Reading mutations in a minibinder against CopZ

The target is the copper chaperone CopZ: MIGIFKTNIRSHQEKQAMIQAITSSFTVASCHVDLDDCDRVLRIGDLQVAENIIIDFVQKQGFLCEVLE

The starting binder has 93 residues: NNHNHQDLAQMSREERIERAKRYAVAHVKRLKKGGTTFGTAIMAYLKIKELAPGIDIYDLVKEAREQGLISEEDEQILIRIFKEVEEELRKQQ

Predicted starting complex, target first:
């Protein structure tokens, strides 16, 4: 499924670290953090786990995360 | 202990449609603020279609307007951006 999340990821370093953490922990087709978006959107293609699992994972890394809806 | 972030396979058709409308409403609010990107618009479009398979996205947007969730102006904004998304997706083939 497609995952779209609001975050407070702010820097390219934080973005790259988050992408690496997600792609290392989950099977996904794509993972991108849109730093140009006002909500610093995390976009995940072909997500195979429930959205709350991603939310908890991102929050454990020290960032805000919720479904963009 | 269910909540709004359950797996798609566990949602009813009505819950999926309601979530799809919430994505559309949230997206147009962010478009009006001028704070989103076309990449996020593509993903929002695709998420709405994933939640509501077999439903015309433009019928879904019209229903949201009829229910008072968005204005007629918001409806036209969504139609315009979703048409742009569809054009971009066609180019990628």
């Amino acid at each position: 499924m497609i995952g779209i999340f609001k975050t407070n990821i702010r820097s390219h370093q934080e973005k790259q670290a988050m992408i690496q953490a997600i792609t290392s922990s989950f099977t996904v087709a794509s993972c991108h953090v849109d730093l140009d978006d006002c909500d610093r959107v995390l976009r995940i293609g072909d997500l195979q786990v429930a959205e709350n699992i991603i939310i908890d994972f991102v929050q454990k890394q020290g960032f805000l995360c919720e479904v963009l809806e | 202990n269910n909540h709004n972030h359950q797996d798609l396979a566990q949602m009813s058709r009505e819950e999926r449609i309601e979530r799809a409308k919430r994505y559309a409403v949230a997206h147009v609010k962010r478009l009006k603020k001028g704070g989103t990107t076309f990449g996020t618009a593509i993903m929002a479009y695709l998420k709405i279609k994933e939640l509501a398979p077999g439903i015309d996205i433009y019928d879904l947007v019209k229903e949201a307007r009829e229910q008072g969730l968005i204005s007629e102006e918001d409806e036209q904004i969504l139609i315009r951006i979703f048409k742009e998304v569809e054009e971009e997706l066609r180019k990628q083939q």

The site spans target strand residues such as Ile4, Asp34 and Arg43, a loop bearing Asp37 and Asp39, helical Glu51, and both chain ends. All structures and binding changes here are computed, not measured. Each step mutates the incumbent, the best binder so far.

Problem. Binder Arg19 and Arg30, in helix 1, form salt bridges with target Glu51/Glu69 and Asp37/Asp39, respectively. Would you expect p.Arg19Leu/p.Arg30Leu to help engagement?

Solution. No, it should hinder engagement severely. No reliable pose emerges, plausibly because leucine cannot pair with carboxylates.

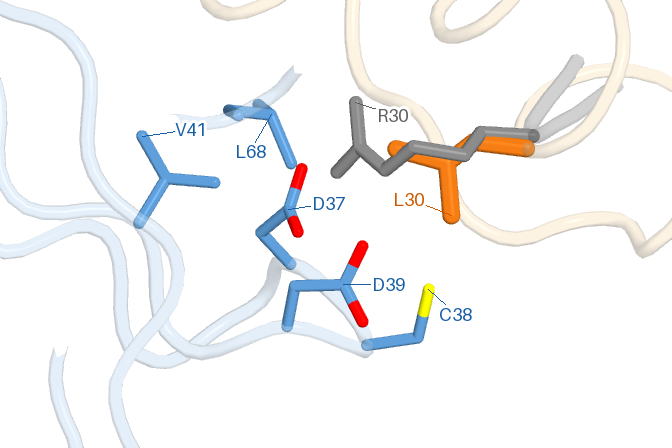
p.Arg30Leu overlaid on the earlier pose near target Asp37 and Asp39, with the old side chain gray, the new orange and target residues blue. Throughout, dashed lines are the polar contacts of just the one model drawn; a bond that most other predictions lack is treated as absent in the text.

Problem. Binder loop residue Thr37 hydrogen-bonds to target Asp34. Would p.Arg19Lys/p.Thr37Asn likely compromise the hold?

Solution. Yes, likely badly. The model finds no convincing complex. Charge and polarity survive, so side-chain reach or shape may matter at either position.

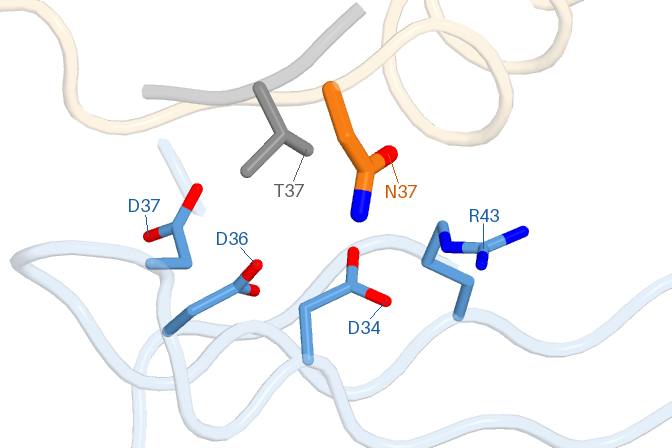
p.Thr37Asn beside target Asp34, Asp36 and Asp37.

Problem. Binder Asn4 has no steady contact, while Arg30 faces the acidic loop. Is p.Asn4Gln/p.Arg30Glu an upgrade or a downgrade?

Solution. A large predicted downgrade, with uncertain placement. Repulsion between glutamate and the target aspartates is the likeliest cause.

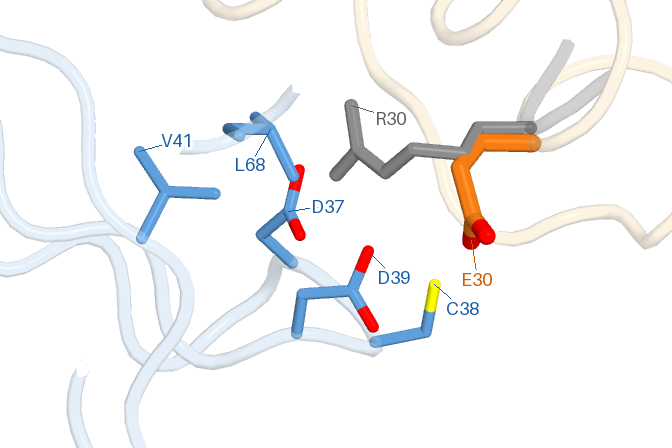
p.Arg30Glu overlaid on the earlier pose near target Asp37 and Asp39.

Problem. Binder loop residue His5 touches target Ile55 and Val67; Tyr23, in helix 1, touches target Ile4, Leu68 and Glu69. What is the net effect of p.His5Tyr/p.Tyr23Leu?

Solution. A large predicted gain, making this the incumbent. Tyr5 rests on target Val67 and Leu23 on target Leu68. Compact leucine may suit this nonpolar patch, but the contacts alone do not explain the gain.

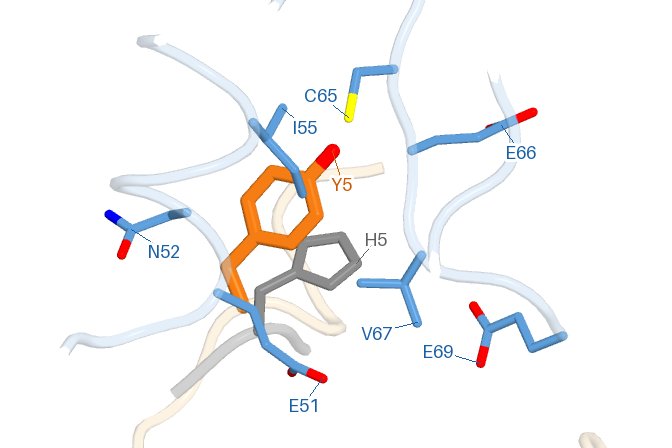
p.His5Tyr near target Ile55, Val67 and Glu69.

Problem. Binder Arg22, in helix 1, pairs with target Glu69. Lys47, in helix 2, pairs with target Glu51 and lies against Ile2 and Ile4. Is p.Arg22Lys/p.Lys47Met predicted to improve on the incumbent?

Solution. No, it is a long step backward, without a dependable pose. Methionine cannot form a salt bridge and lysine is shorter than arginine; either could matter.

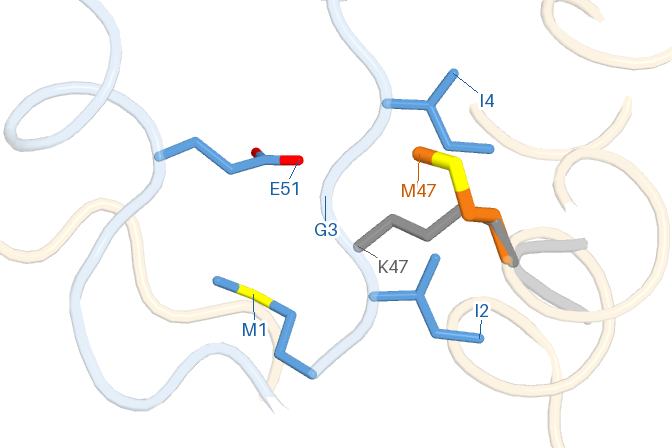
p.Lys47Met overlaid on the earlier pose near target Ile2, Ile4 and Glu51.

Problem. Binder loop residue Thr36 hydrogen-bonds to target Asp37; Met43, in helix 2, touches target Ile4 and Arg43. Would you expect p.Thr36Val/p.Met43Trp to help?

Solution. Yes, it should help, and both mutations are kept. Val36 only grazes the target, while Trp43 covers target Ile2, Ile4, Arg43, Ile44 and Gly45. Its broad ring probably suits this strand surface, though the mutations are not tested separately.

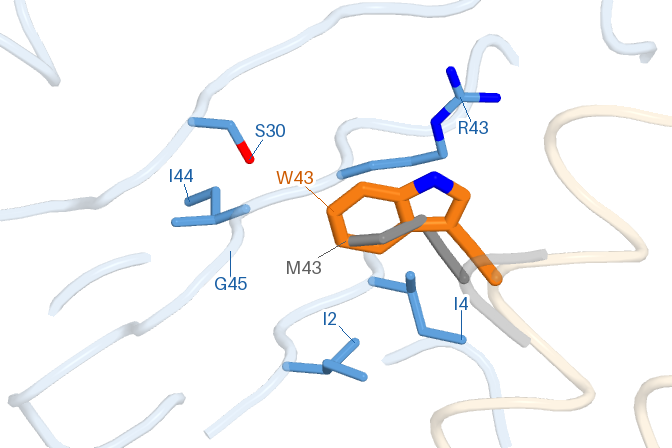
p.Met43Trp with target Ile2, Ile4, Arg43, Ile44 and Gly45.

Problem. Binder Thr40, in helix 2, hydrogen-bonds to target Asp34 and Arg43; Asn4 has no lasting contact. Would p.Asn4Ser/p.Thr40Trp compromise the hold?

Solution. Yes, the predicted loss is large and no clear pose remains. Tryptophan probably crowds a spot suited to a small hydroxyl side chain.

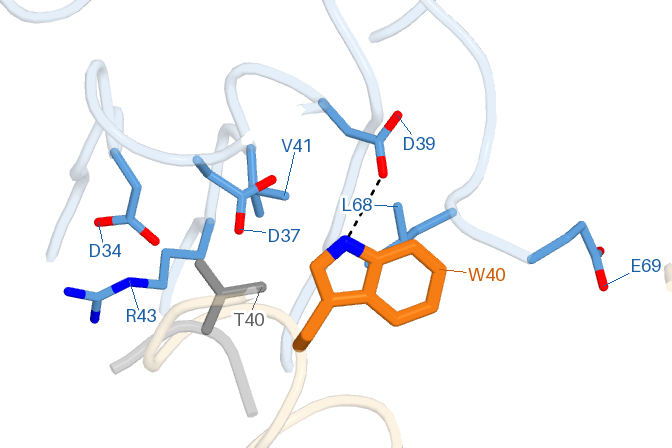
p.Thr40Trp near target Asp34, Val41 and Arg43.

Problem. Binder loop residue Gly34 brushes target Cys38; Thr37 contacts target Asp34, Asp36 and Asp37. Is p.Gly34Tyr/p.Thr37Ser an upgrade or a downgrade?

Solution. A steep predicted downgrade. Local contacts persist, but binder Arg19 and Arg22 lose their salt bridges to target Glu69. Losing glycine's flexibility or threonine's branching might shift the binder.

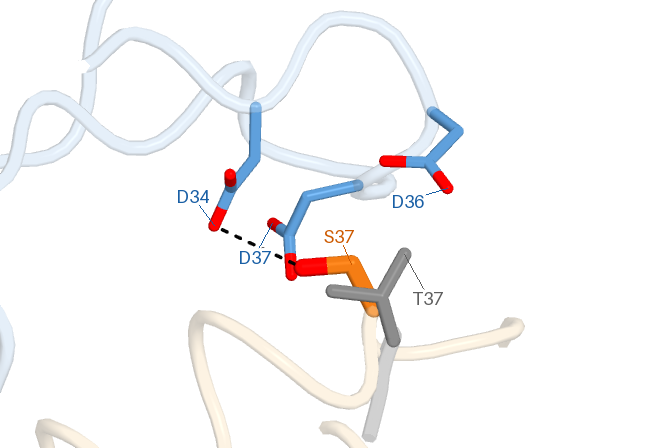
p.Thr37Ser beside target Asp34, Asp36 and Asp37.

Problem. Binder Tyr5 now only skims target Ala50, Glu51 and Asn52; loop residue Gly35 makes a backbone hydrogen bond with target Cys38. What is the net effect of p.Tyr5His/p.Gly35Tyr?

Solution. Essentially none is predicted, and the incumbent stays. His5 has no steady partner, while Tyr35 keeps the bond, which needs no side chain. This hints that Leu23 drove the earlier gain, unless the present mutations offset each other.

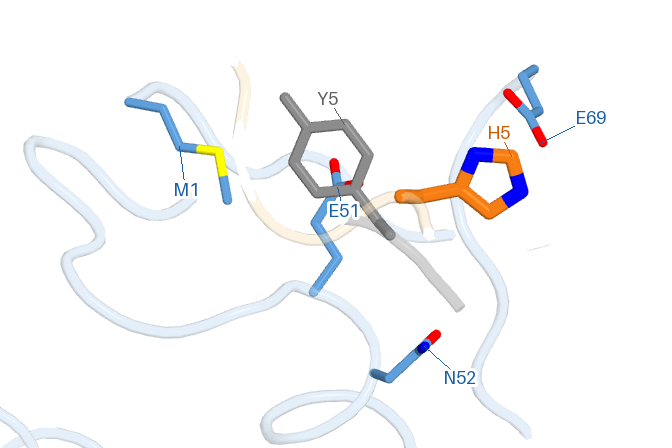
p.Tyr5His near target Glu51, Asn52 and Glu69.

Problem. Binder Arg30 and Gly35 both engage the target's Asp37 to Asp39 loop. Is p.Arg30Met/p.Gly35Gln predicted to be an improvement?

Solution. No, it falls far behind, with no trustworthy pose. Since position 35 has accepted tyrosine, the lost charge at 30 is the stronger suspect.

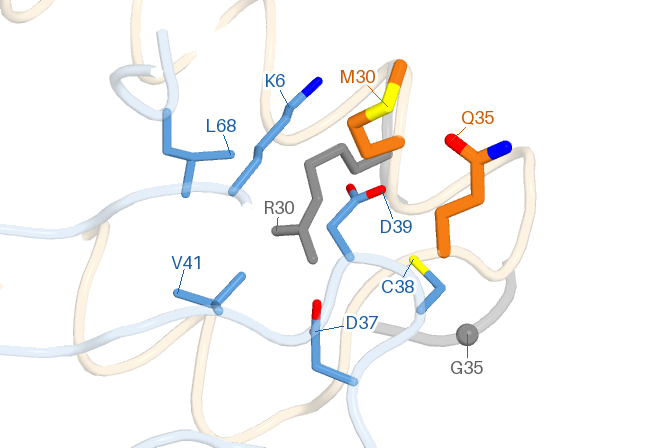
p.Arg30Met/p.Gly35Gln overlaid on the earlier pose near target Asp37, Cys38 and Asp39.

Problem. Binder loop residue Asp7 has no steady contact; Glu50, in helix 2, touches target Met1 and hydrogen-bonds to the Ile2 backbone. Would you expect p.Asp7Ser/p.Glu50Gly to help?

Solution. Yes, it should, and this becomes the incumbent. Ser7 barely reaches target Ala50 and Gly50 loses contact, so local contacts offer little explanation. Shedding negative charge may suit this acidic target.

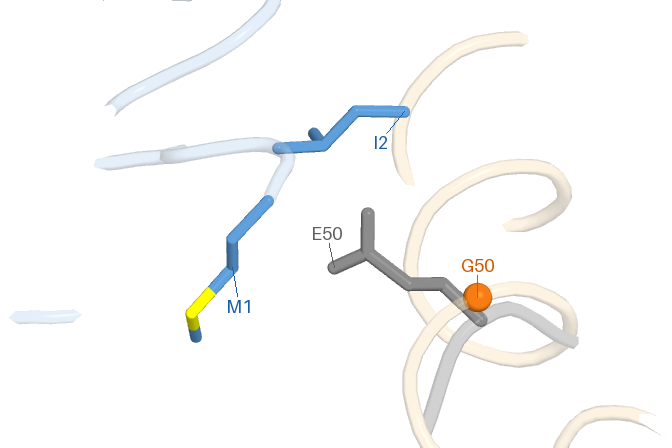
p.Glu50Gly beside target Met1 and Ile2.

Problem. Binder Arg30 pairs with the acidic loop, and Trp43 covers the strand surface. Would p.Arg30Met/p.Trp43Arg compromise the hold?

Solution. Yes, probably severely; no credible pose is found. Salt bridges and aromatic packing are sacrificed together, and the new arginine may repel target Arg43.

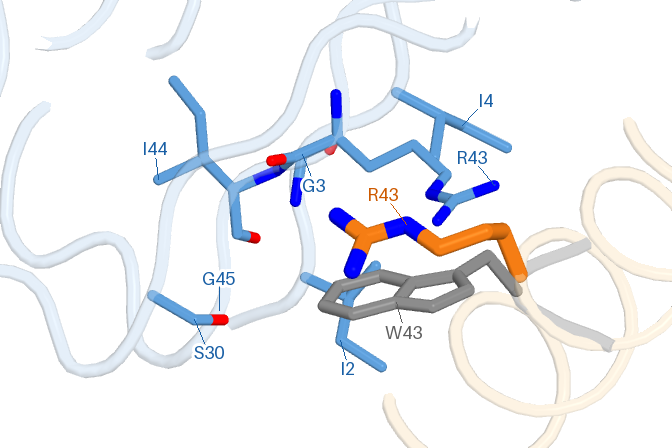
p.Trp43Arg overlaid on the earlier pose near target Ile2, Ile4 and Arg43.

Problem. Binder Asn4 grazes target Asn52; Lys47 contacts target Ile2, Ile4 and Glu51. Is p.Asn4Gln/p.Lys47Arg an upgrade or a downgrade?

Solution. A predicted downgrade. Gln4 leans on target Asn52, and Arg47 keeps the salt bridge while reaching target Met1 and the Ile2 backbone. Binder Tyr5 leaves target Ile55, but the contacts do not clearly explain the loss.

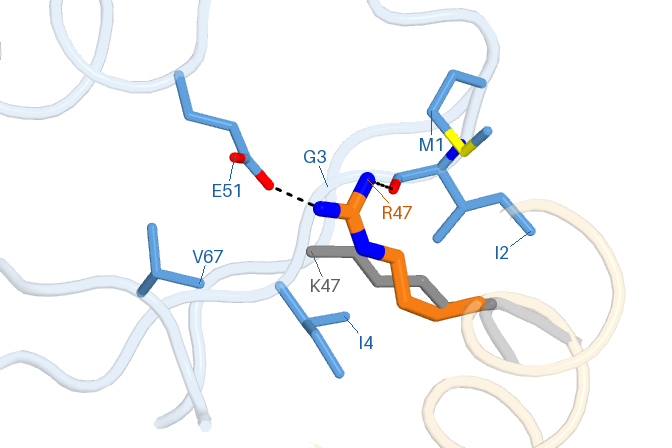
p.Lys47Arg with target Met1, Ile2, Ile4 and Glu51.

Problem. Binder loop residue His3 brushes target Asn52; Leu23 sits on target Ile4 and Leu68. What is the net effect of p.His3Gln/p.Leu23Phe?

Solution. A large predicted loss. Gln3 has no steady contact and Phe23 keeps leucine's partners, but binder Tyr5 and Arg22 lose contacts with target Glu69. A ring at 23, like the original tyrosine, may be too bulky.

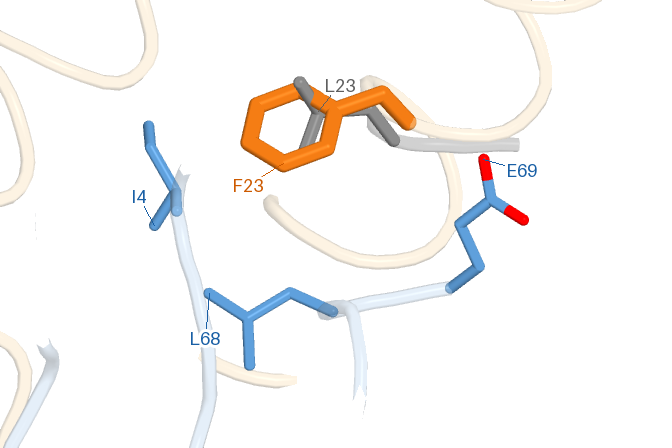
p.Leu23Phe near target Ile4, Leu68 and Glu69.

Problem. Binder Tyr5 now lies against target Glu51, Asn52, Ile55 and Val67 and hydrogen-bonds to Glu69; Arg30 bridges target Asp37 and Asp39. Is p.Tyr5Met/p.Arg30Lys predicted to be an improvement?

Solution. No, it is a major step backward. Met5 barely meets target Glu51. Lys30 keeps only the Asp39 bridge and approaches the like charge of target Lys6. Arginine's forked tip probably spans the aspartates better, though losing Tyr5 may contribute.

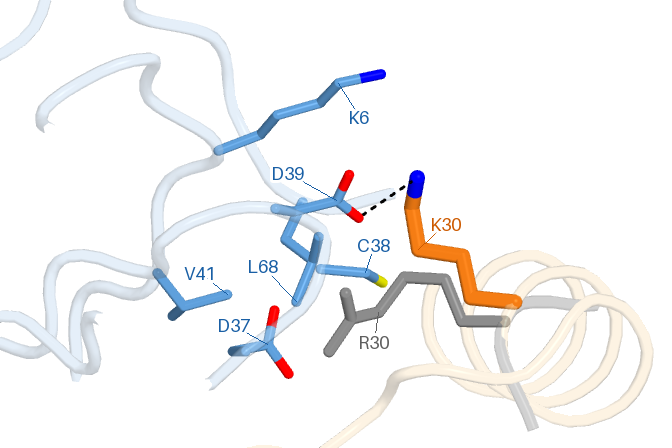
p.Arg30Lys near target Lys6, Asp37 and Asp39.

Problem. Binder Leu23 and Trp43 both pack against target Ile4. Would you expect p.Leu23Trp/p.Trp43Asp to help?

Solution. No, it should hinder engagement greatly. Trp23 spreads to target Val67 and Glu69, and binder Tyr5 loses Glu69. Asp43 forms a salt bridge with target Arg43 but abandons target Ile2, Ile44 and Gly45. Crowding at 23 and lost coverage at 43 are both plausible causes.

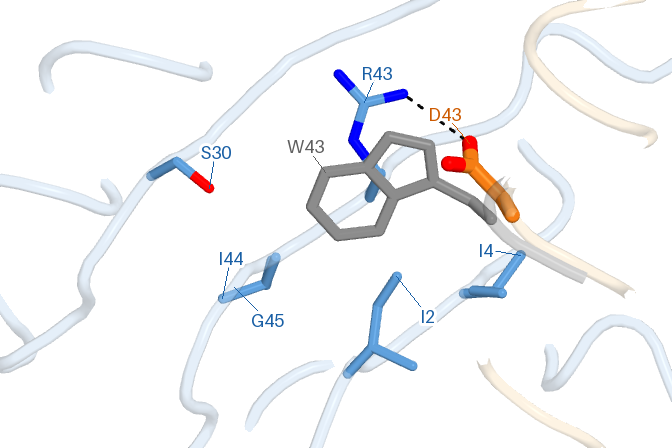
p.Trp43Asp near target Ile2, Ile4 and Arg43.

Problem. Binder loop residue Leu8 touches target Met1; Arg30 contacts target Asp37, Asp39 and Leu68. Would p.Leu8Glu/p.Arg30Val compromise the hold?

Solution. Yes, likely by a wide margin, leaving no well-defined pose. Valine lacks arginine's reach and charge, and glutamate is probably a poor partner for methionine.

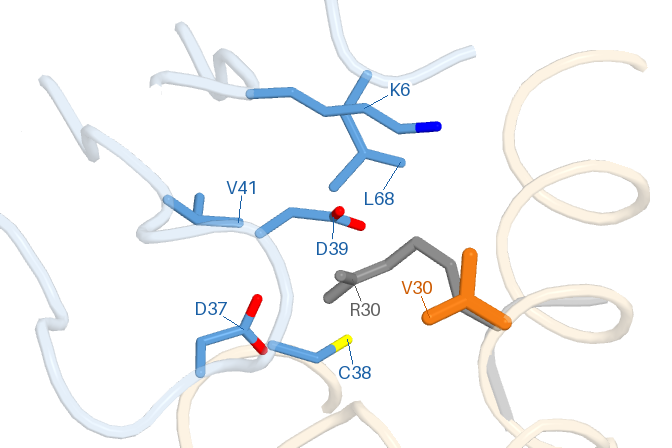
p.Arg30Val overlaid on the earlier pose near target Asp37, Asp39 and Leu68.

The best design carries p.His5Tyr/p.Asp7Ser/p.Tyr23Leu/p.Thr36Val/p.Met43Trp/p.Glu50Gly and is predicted to bind far better than the start, with a confidently modelled interface.

Its sequence is: NNHNYQSLAQMSREERIERAKRLAVAHVKRLKKGGVTFGTAIWAYLKIKGLAPGIDIYDLVKEAREQGLISEEDEQILIRIFKEVEEELRKQQ

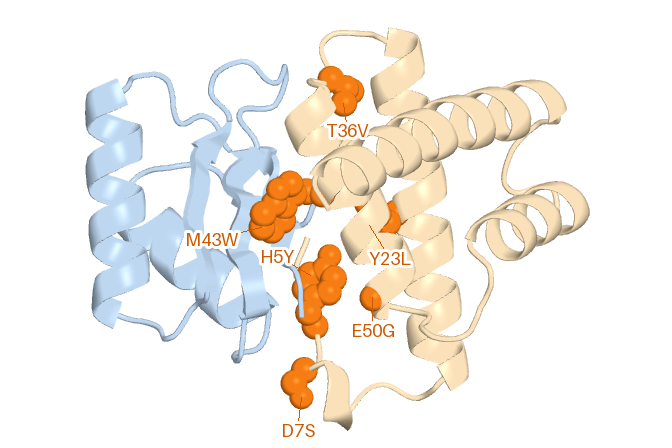
The final complex, with target pale blue, binder pale orange and side chains that differ from the start as orange spheres.

The predictions favor a nonpolar center flanked by positive charges, although paired mutations leave individual contributions uncertain. In the center, binder position 43 wants a broad aromatic over target Ile2, Ile4 and Arg43 to Gly45, and position 23 a compact leucine against target Ile4 and Leu68. Around them, the model prefers binder Arg30 for target Asp37 and Asp39, Arg19 and Arg22 for target Glu69, and Lys47 for target Glu51. Binder Thr37 and Thr40 supply small hydroxyl side chains for target Asp34, while Tyr5 adds packing of less certain value.

The predictions discourage replacing Arg30, even with lysine, putting rings at 23 or 40, and placing charge at 43. Neither a conservative substitution nor an added contact guarantees better predicted binding.